The target is the Act minimal PKS acyl carrier protein from Actinomycetes, with this sequence: MSSISFDDLKAVIGRCIGEADGQEITEGDLGTSFSDLGYDSLAVLEIASQLQREYGLKIPDEAIESMESPQAVLDYVNTSLAAV

Our starting design is a minibinder of 75 residues: SEMRAAAKAMLDFYKALSREELIEEMRRETGGDYKLFLDLFGATMKPLRGYLDPEEKEEMHPVLKMIMSIVEENQ

Predicted structure:
Amino acid sequence: MSSISFDDLKAVIGRCIGEADGQEITEGDLGTSFSDLGYDSLAVLEIASQLQREYGLKIPDEAIESMESPQAVLDYVNTSLAAV
Amino acid sequence: SEMRAAAKAMLDFYKALSREELIEEMRRETGGDYKLFLDLFGATMKPLRGYLDPEEKEEMHPVLKMIMSIVEENQ
Repeated sequence: MSSISFDDLKAVIGRCIGEADGQEITEGDLGTSFSDLGYDSLAVLEIASQLQREYGLKIPDEAIESMESPQAVLDYVNTSLAAV
Repeated sequence: SEMRAAAKAMLDFYKALSREELIEEMRRETGGDYKLFLDLFGATMKPLRGYLDPEEKEEMHPVLKMIMSIVEENQ
């Protein structure tokens, strides 16, 4: 596998985060900060941990800190998968 | 609440473990399937994480990072 889709990321987020305030993320949310979507730093770390486990990636702390939005997550993961 | 108490107990239990103690606990829970443990840990955290306050969530960071490290080491 050389890339993941928005739907793949949405599924990961859904497995990690059960208490969305009645909203699932949409493609329109890709550029919205996790903070504005209601996700705290622990949630982002949980999402990263699942991506690392599921796709066999190493996601360093610096990368996790830079994952400000769902788009940033997709960009990082897909760049990483392309380099394998 | 029961959810708050469960969240706090989970945090307090795991944050007190050394790396070696955590490895032993992960082995006990899943028979040595560390990837399965990370999945189960995440599934358990999902309903509970909202009951931790911000400082408690910060305390969970090193716990989760340690679990991630153990899983990576044993891939």

The site centres on the target helix that runs from Ser41 to Arg53, where hydrophobic Leu42 and Leu45 sit beside acidic Asp40 and Glu46. The target's Gly14 to Gly18 stretch and its Gly56 to Ile59 loop also take part, and the binder meets this surface with helices 3 and 4. Every structure and outcome we discuss is computed, and none has been checked by experiment. Mutations are always in the binder, and each trial is compared with the best design so far, which we call the working design.

We first examine K35D+K57H, and predicted binding is diminished. Lys35 in helix 3 rests against the target's Arg53, while Lys57 in helix 4 touches target Leu42 and forms a salt bridge with Asp40. Mostly neutral histidine may forfeit that bridge, but the variant cannot be placed reliably, so the cause is uncertain.

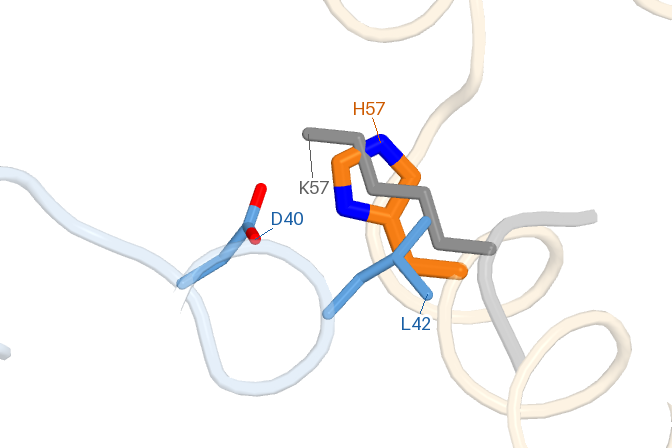
K57H is shown near target Asp40 and Leu42, with the old side chain gray, the new one orange and target residues blue. These views use one predicted model apiece and draw its polar contacts as dashes; the text follows the consensus of the predictions, so the two can differ.

K46R+R49L is likely a large setback. In helix 3, Lys46 hydrogen-bonds to the backbone of target Gly14, and Arg49 pairs with the target's Asp40 and Glu46. Leucine cannot form those salt bridges, which may matter, though we have no trustworthy model of the new contacts.

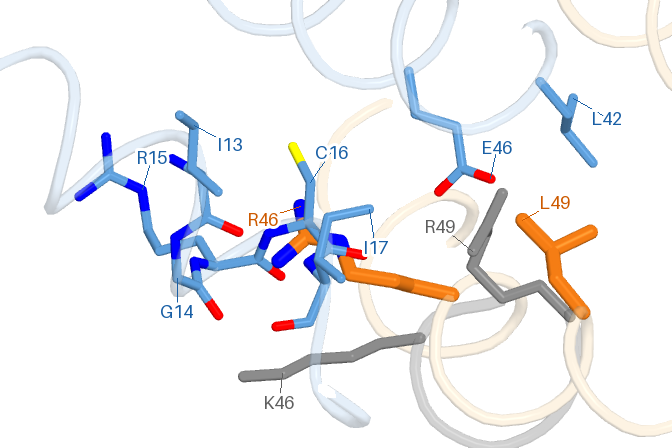
K46R+R49L is laid onto the earlier design's pose, near target Gly14, Cys16 and Glu46.

Under the K46M+R49Y variant, interaction with the target is predicted to be strongly disfavoured. The same two positions now both lose their positive charge, and again no dependable pose emerges. Both variants remove Arg49, hinting that the target's acidic patch needs a partner, but neither isolates it.

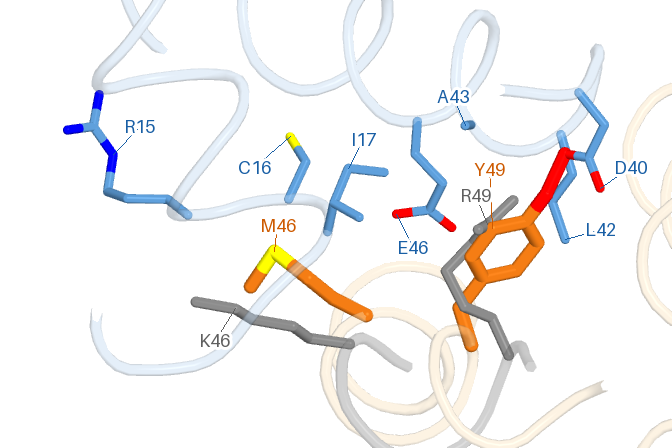
K46M+R49Y is shown near target Cys16, Asp40 and Glu46.

Here we examine M45L+E72W. Predicted binding is enhanced, and this becomes the working design. In helix 3, Met45 only grazes the target, whereas leucine settles against its Glu46. In helix 4, Glu72 gives up a salt bridge to target Lys58, and tryptophan spreads across Gln52, Gly56, Leu57 and Lys58. The added packing seems to outweigh the losses, which include the hydrogen bonds of binder His61.

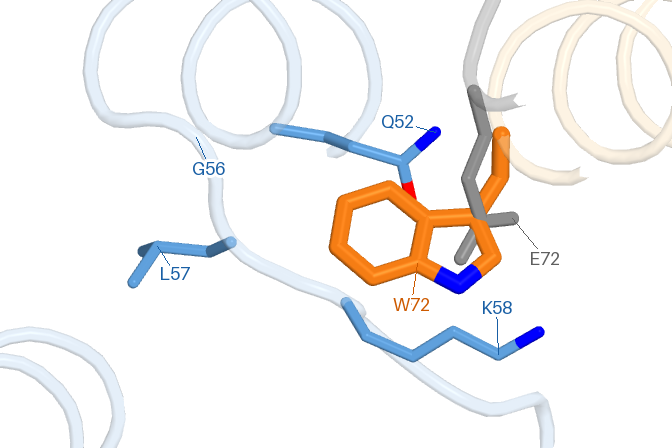
E72W is shown with target Gln52, Gly56, Leu57 and Lys58.

H61L is likely an improvement, and we carry it forward. In helix 4, His61 touches target Ser41 and Leu45, and leucine reaches Leu42 as well. A flexible hydrocarbon chain plausibly fits those two leucines better than a polar ring does, even though binder Glu58 loses its hydrogen bond to target Ser41.

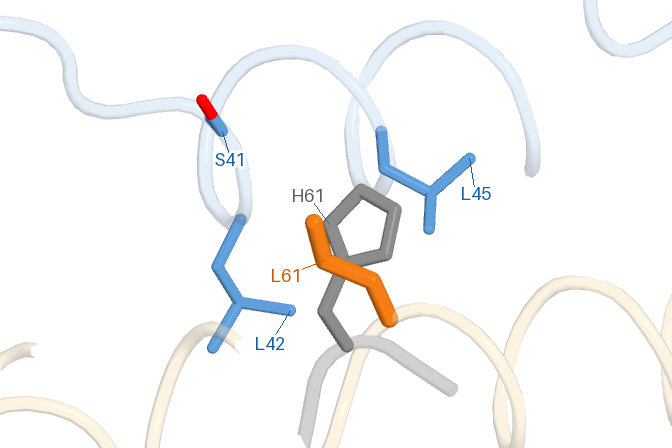
H61L is shown with target Ser41, Leu42 and Leu45.

With K65L+W72R, the modelled interaction is strongly disfavoured. Lys65 in helix 4 touches target Leu45 and Asp61, while leucine keeps only Leu45. Arg72 gains a salt bridge to target Asp61 and a hydrogen bond to the Ile59 backbone, but leaves Gly56 and Leu57. The new polar contacts apparently fail to repay the lost packing.

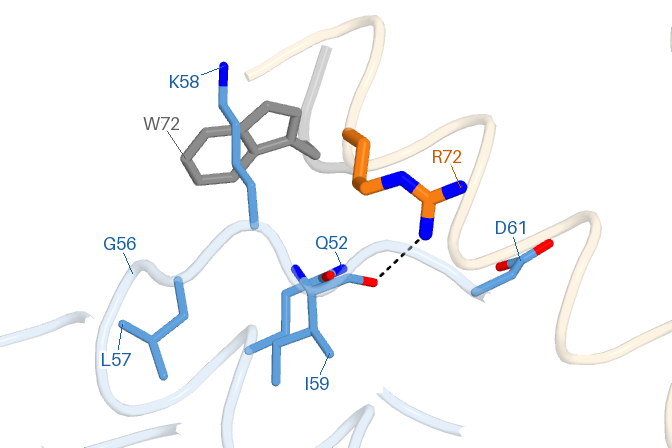
W72R is shown with the target's Gly56 to Ile59 loop and Asp61.

Next we examine D39E+W72R, and predicted binding falls sharply. In helix 3, Glu39 still touches target Arg53 but lacks the salt bridge that aspartate makes. Arg72 again trades target Gly56 and Leu57 for a bond to the Ile59 backbone, so suspicion falls on the mutation these two trials share.

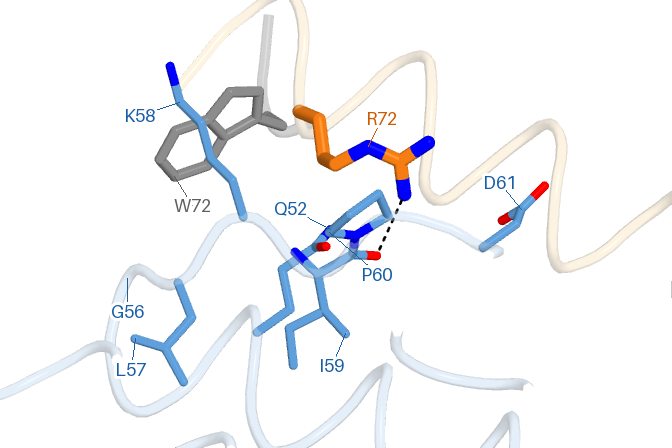
W72R is shown with target Gln52, Lys58 and Ile59.

M60V+W72E is likely a setback. Valine at position 60 in helix 4 touches target Leu42, as methionine does. Glu72 recovers its salt bridge to target Lys58 but loses Gly56 and Leu57, and binder Met68 parts from target Gln52. Charge pairing may be worth less here than covering the loop, although the smaller valine could also contribute.

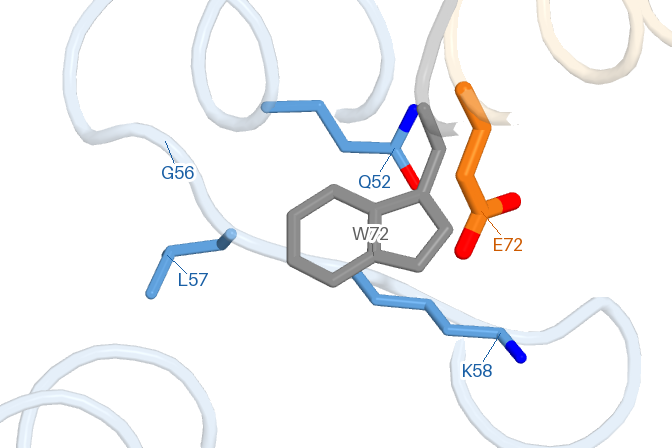
W72E is shown with target Gln52, Gly56, Leu57 and Lys58.

Under M60I+W72Q, interaction is expected to be disfavoured. Ile60 keeps the contact with target Leu42. Gln72 hydrogen-bonds to target Gln52 and the Ile59 backbone but abandons tryptophan's loop packing, and binder Arg49 loses its bridge to target Asp40. We cannot divide the cost between the two mutations.

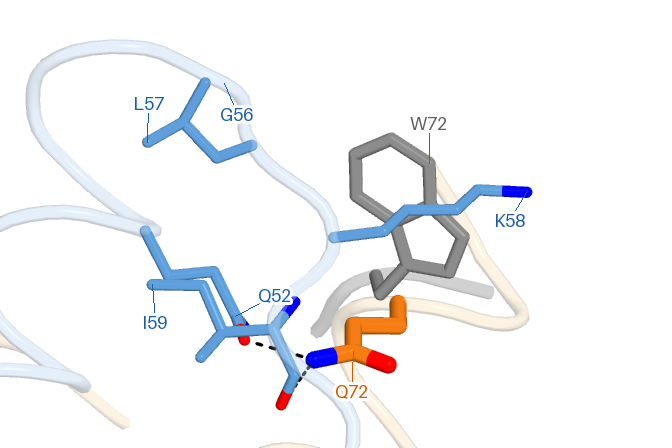
W72Q is shown with target Gln52 and the Gly56 to Ile59 loop.

Now we examine D39E alone. Predicted binding is essentially unaffected, so the working design keeps aspartate. Both acids lie against target Arg53 and form a salt bridge with it, suggesting that either length will serve.

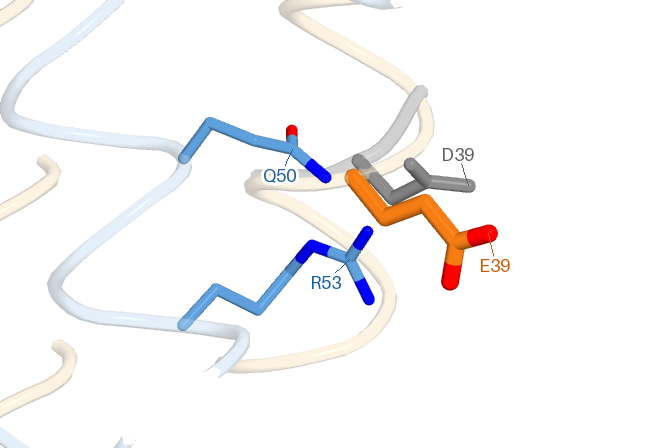
D39E is shown with target Gln50 and Arg53.

K46F+L61A is likely a setback. In the working design, Lys46 hydrogen-bonds to the backbone of target Arg15. Phenylalanine lies against target Cys16 and Ile17, but its ring has no donor for that bond. Ala61, unlike leucine, scarcely reaches target Leu42 and Leu45. Either loss could explain the result.

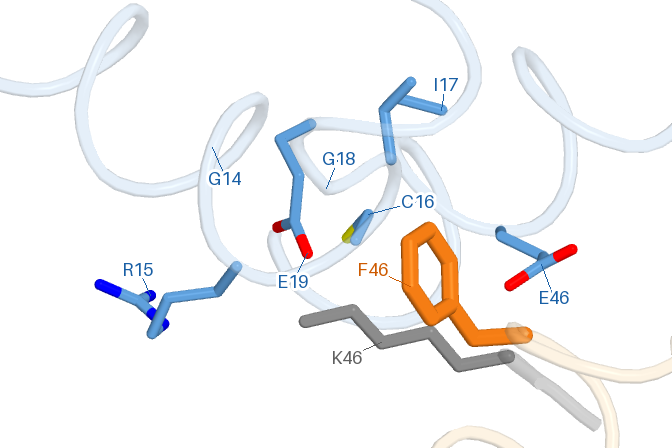
K46F is shown with target Arg15, Cys16 and Ile17.

Under K46G+K65A, the computed interaction is strongly disfavoured. Gly46 has no side chain to hold target Arg15 and Cys16, while Ala65 loses target Asp61 and only brushes Leu45. Shortening both lysines probably loosens both binder helices at once.

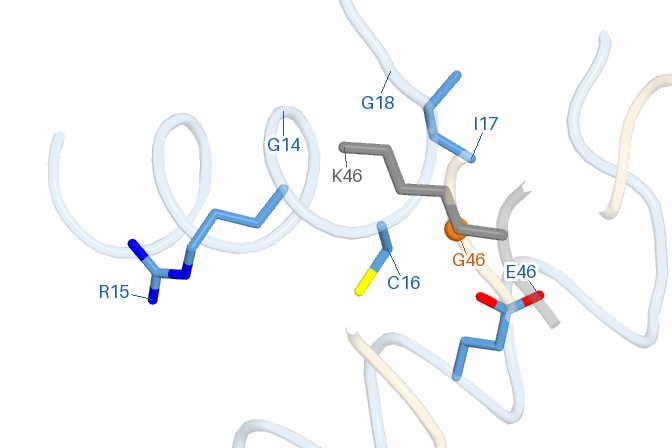
K46G is shown with the target's Gly14 to Gly18 stretch and Glu46.

Here W72R is examined by itself, and predicted binding is greatly diminished. Arginine keeps target Lys58 and bonds to the Ile59 backbone, but loses Gly56 and Leu57, while binder Met68 stops packing against target Gln52. So this mutation is sufficient for a large loss. Placing a positive charge beside target Lys58 may add to the cost of removing the ring.

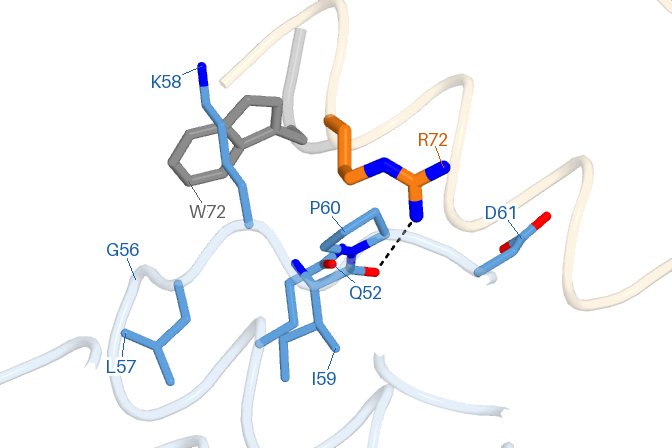
W72R is shown with target Gly56, Leu57, Lys58 and Ile59.

L61H+L64G is likely a major setback. His61 bonds to the backbone of target Ser41 but loses Leu42. In helix 4, Leu64 covers target Leu45 and Glu46, whereas glycine hardly meets Leu45. The binder also shifts, losing contacts with target Gln52 and Leu57. Histidine has already ranked below leucine at 61, and glycine probably adds a cavity and a less stable helix.

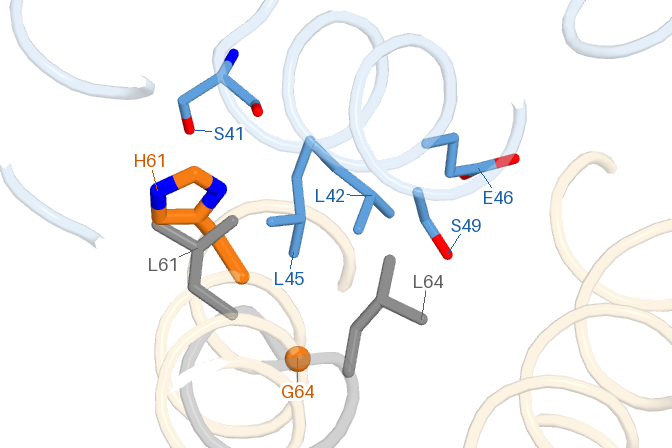
L61H+L64G is shown with target Ser41, Leu42, Leu45 and Glu46.

With K65Y, interaction is predicted to be disfavoured. Tyrosine stays against target Asp61 but loses Leu45. Lysine seems better suited because its flexible stem can lie on the leucine while its charge sits near the acid.

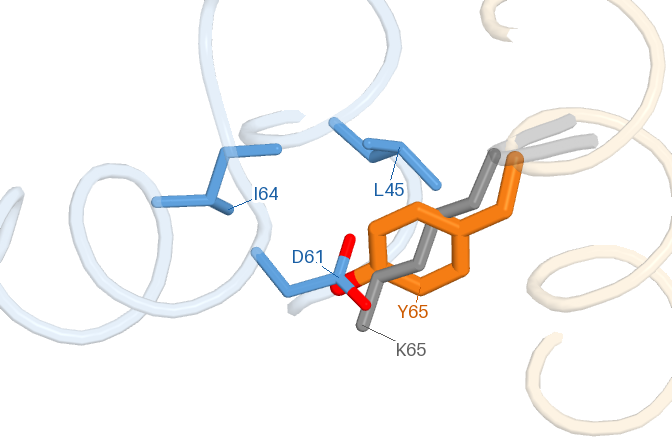
K65Y is shown with target Leu45, Asp61 and Ile64.

We turn to W72V, and modelled binding is diminished. Valine touches target Gln52 and Lys58 but misses Gly56 and Leu57. Being hydrophobic is apparently not enough, and the breadth of tryptophan's ring seems to count.

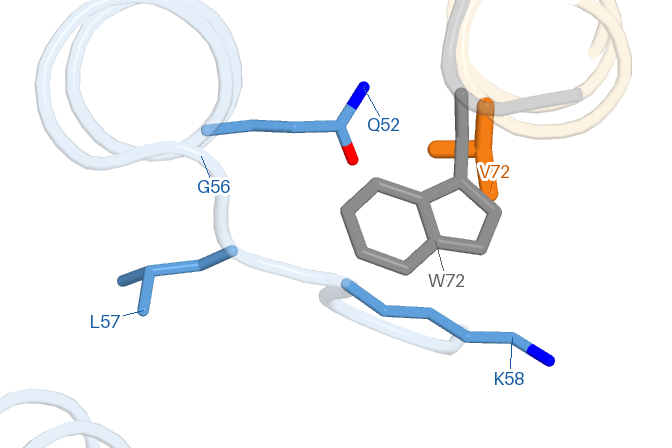
W72V is shown with target Gln52, Gly56, Leu57 and Lys58.

D39E+L61K is likely an improvement, and we keep both mutations. Glu39 retains the salt bridge to target Arg53. Lys61 preserves leucine's packing against target Leu42 and Leu45 and adds a hydrogen bond to Ser41. Elsewhere, the binder gains hydrogen bonds to target Gly14 and Gln50, while its Arg49 loses the bridge to target Asp40. Since D39E alone is a wash, lysine is the probable source of the gain, though the two may cooperate.

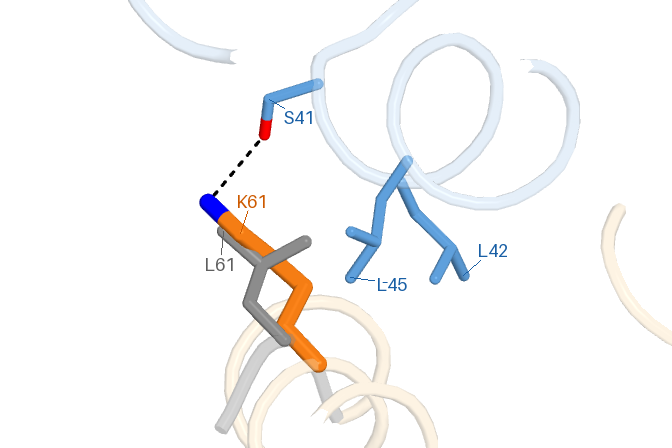
L61K is shown with target Ser41, Leu42 and Leu45.

That gives us the best design overall, D39E+M45L+H61K+E72W relative to the start. It is predicted to bind far better than the starting design, and its interface is modelled with confidence.

Here is its sequence: SEMRAAAKAMLDFYKALSREELIEEMRRETGGDYKLFLELFGATLKPLRGYLDPEEKEEMKPVLKMIMSIVWENQ

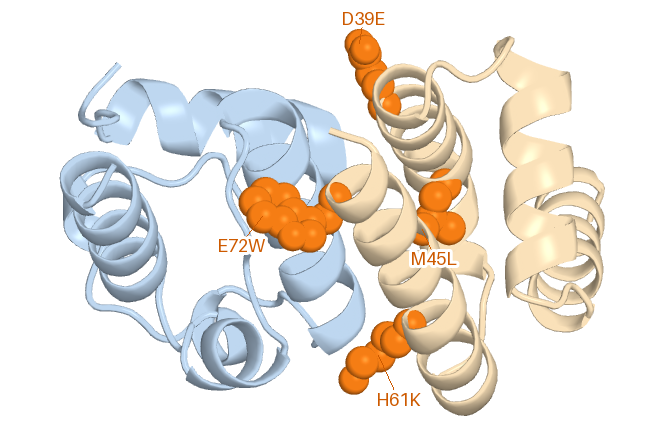
The final complex has the target in pale blue and the binder in pale orange, with side chains that differ from the start as orange spheres.

So what does this target want? The predictions favour a hydrophobic face on helix 4, with Met60, Leu64 and Met68 covering target Leu42 and Leu45. At binder positions 61 and 65 they favour lysines, whose stems join that packing while their tips reach target Ser41 and Asp61. At 72 they favour tryptophan's broad ring against the target loop.

On helix 3, the favoured design keeps Lys46 as a donor to the target backbone, Arg49 and the binder's Leu45 beside target Glu46, and an acid at 39 facing target Arg53, although positions 45, 46 and 49 are only ever changed in paired mutations. The predictions argue against cutting interface side chains down to alanine or glycine, against removing positive charges opposite the target's acids, and most clearly against trading Trp72 for a small or polar residue, especially arginine.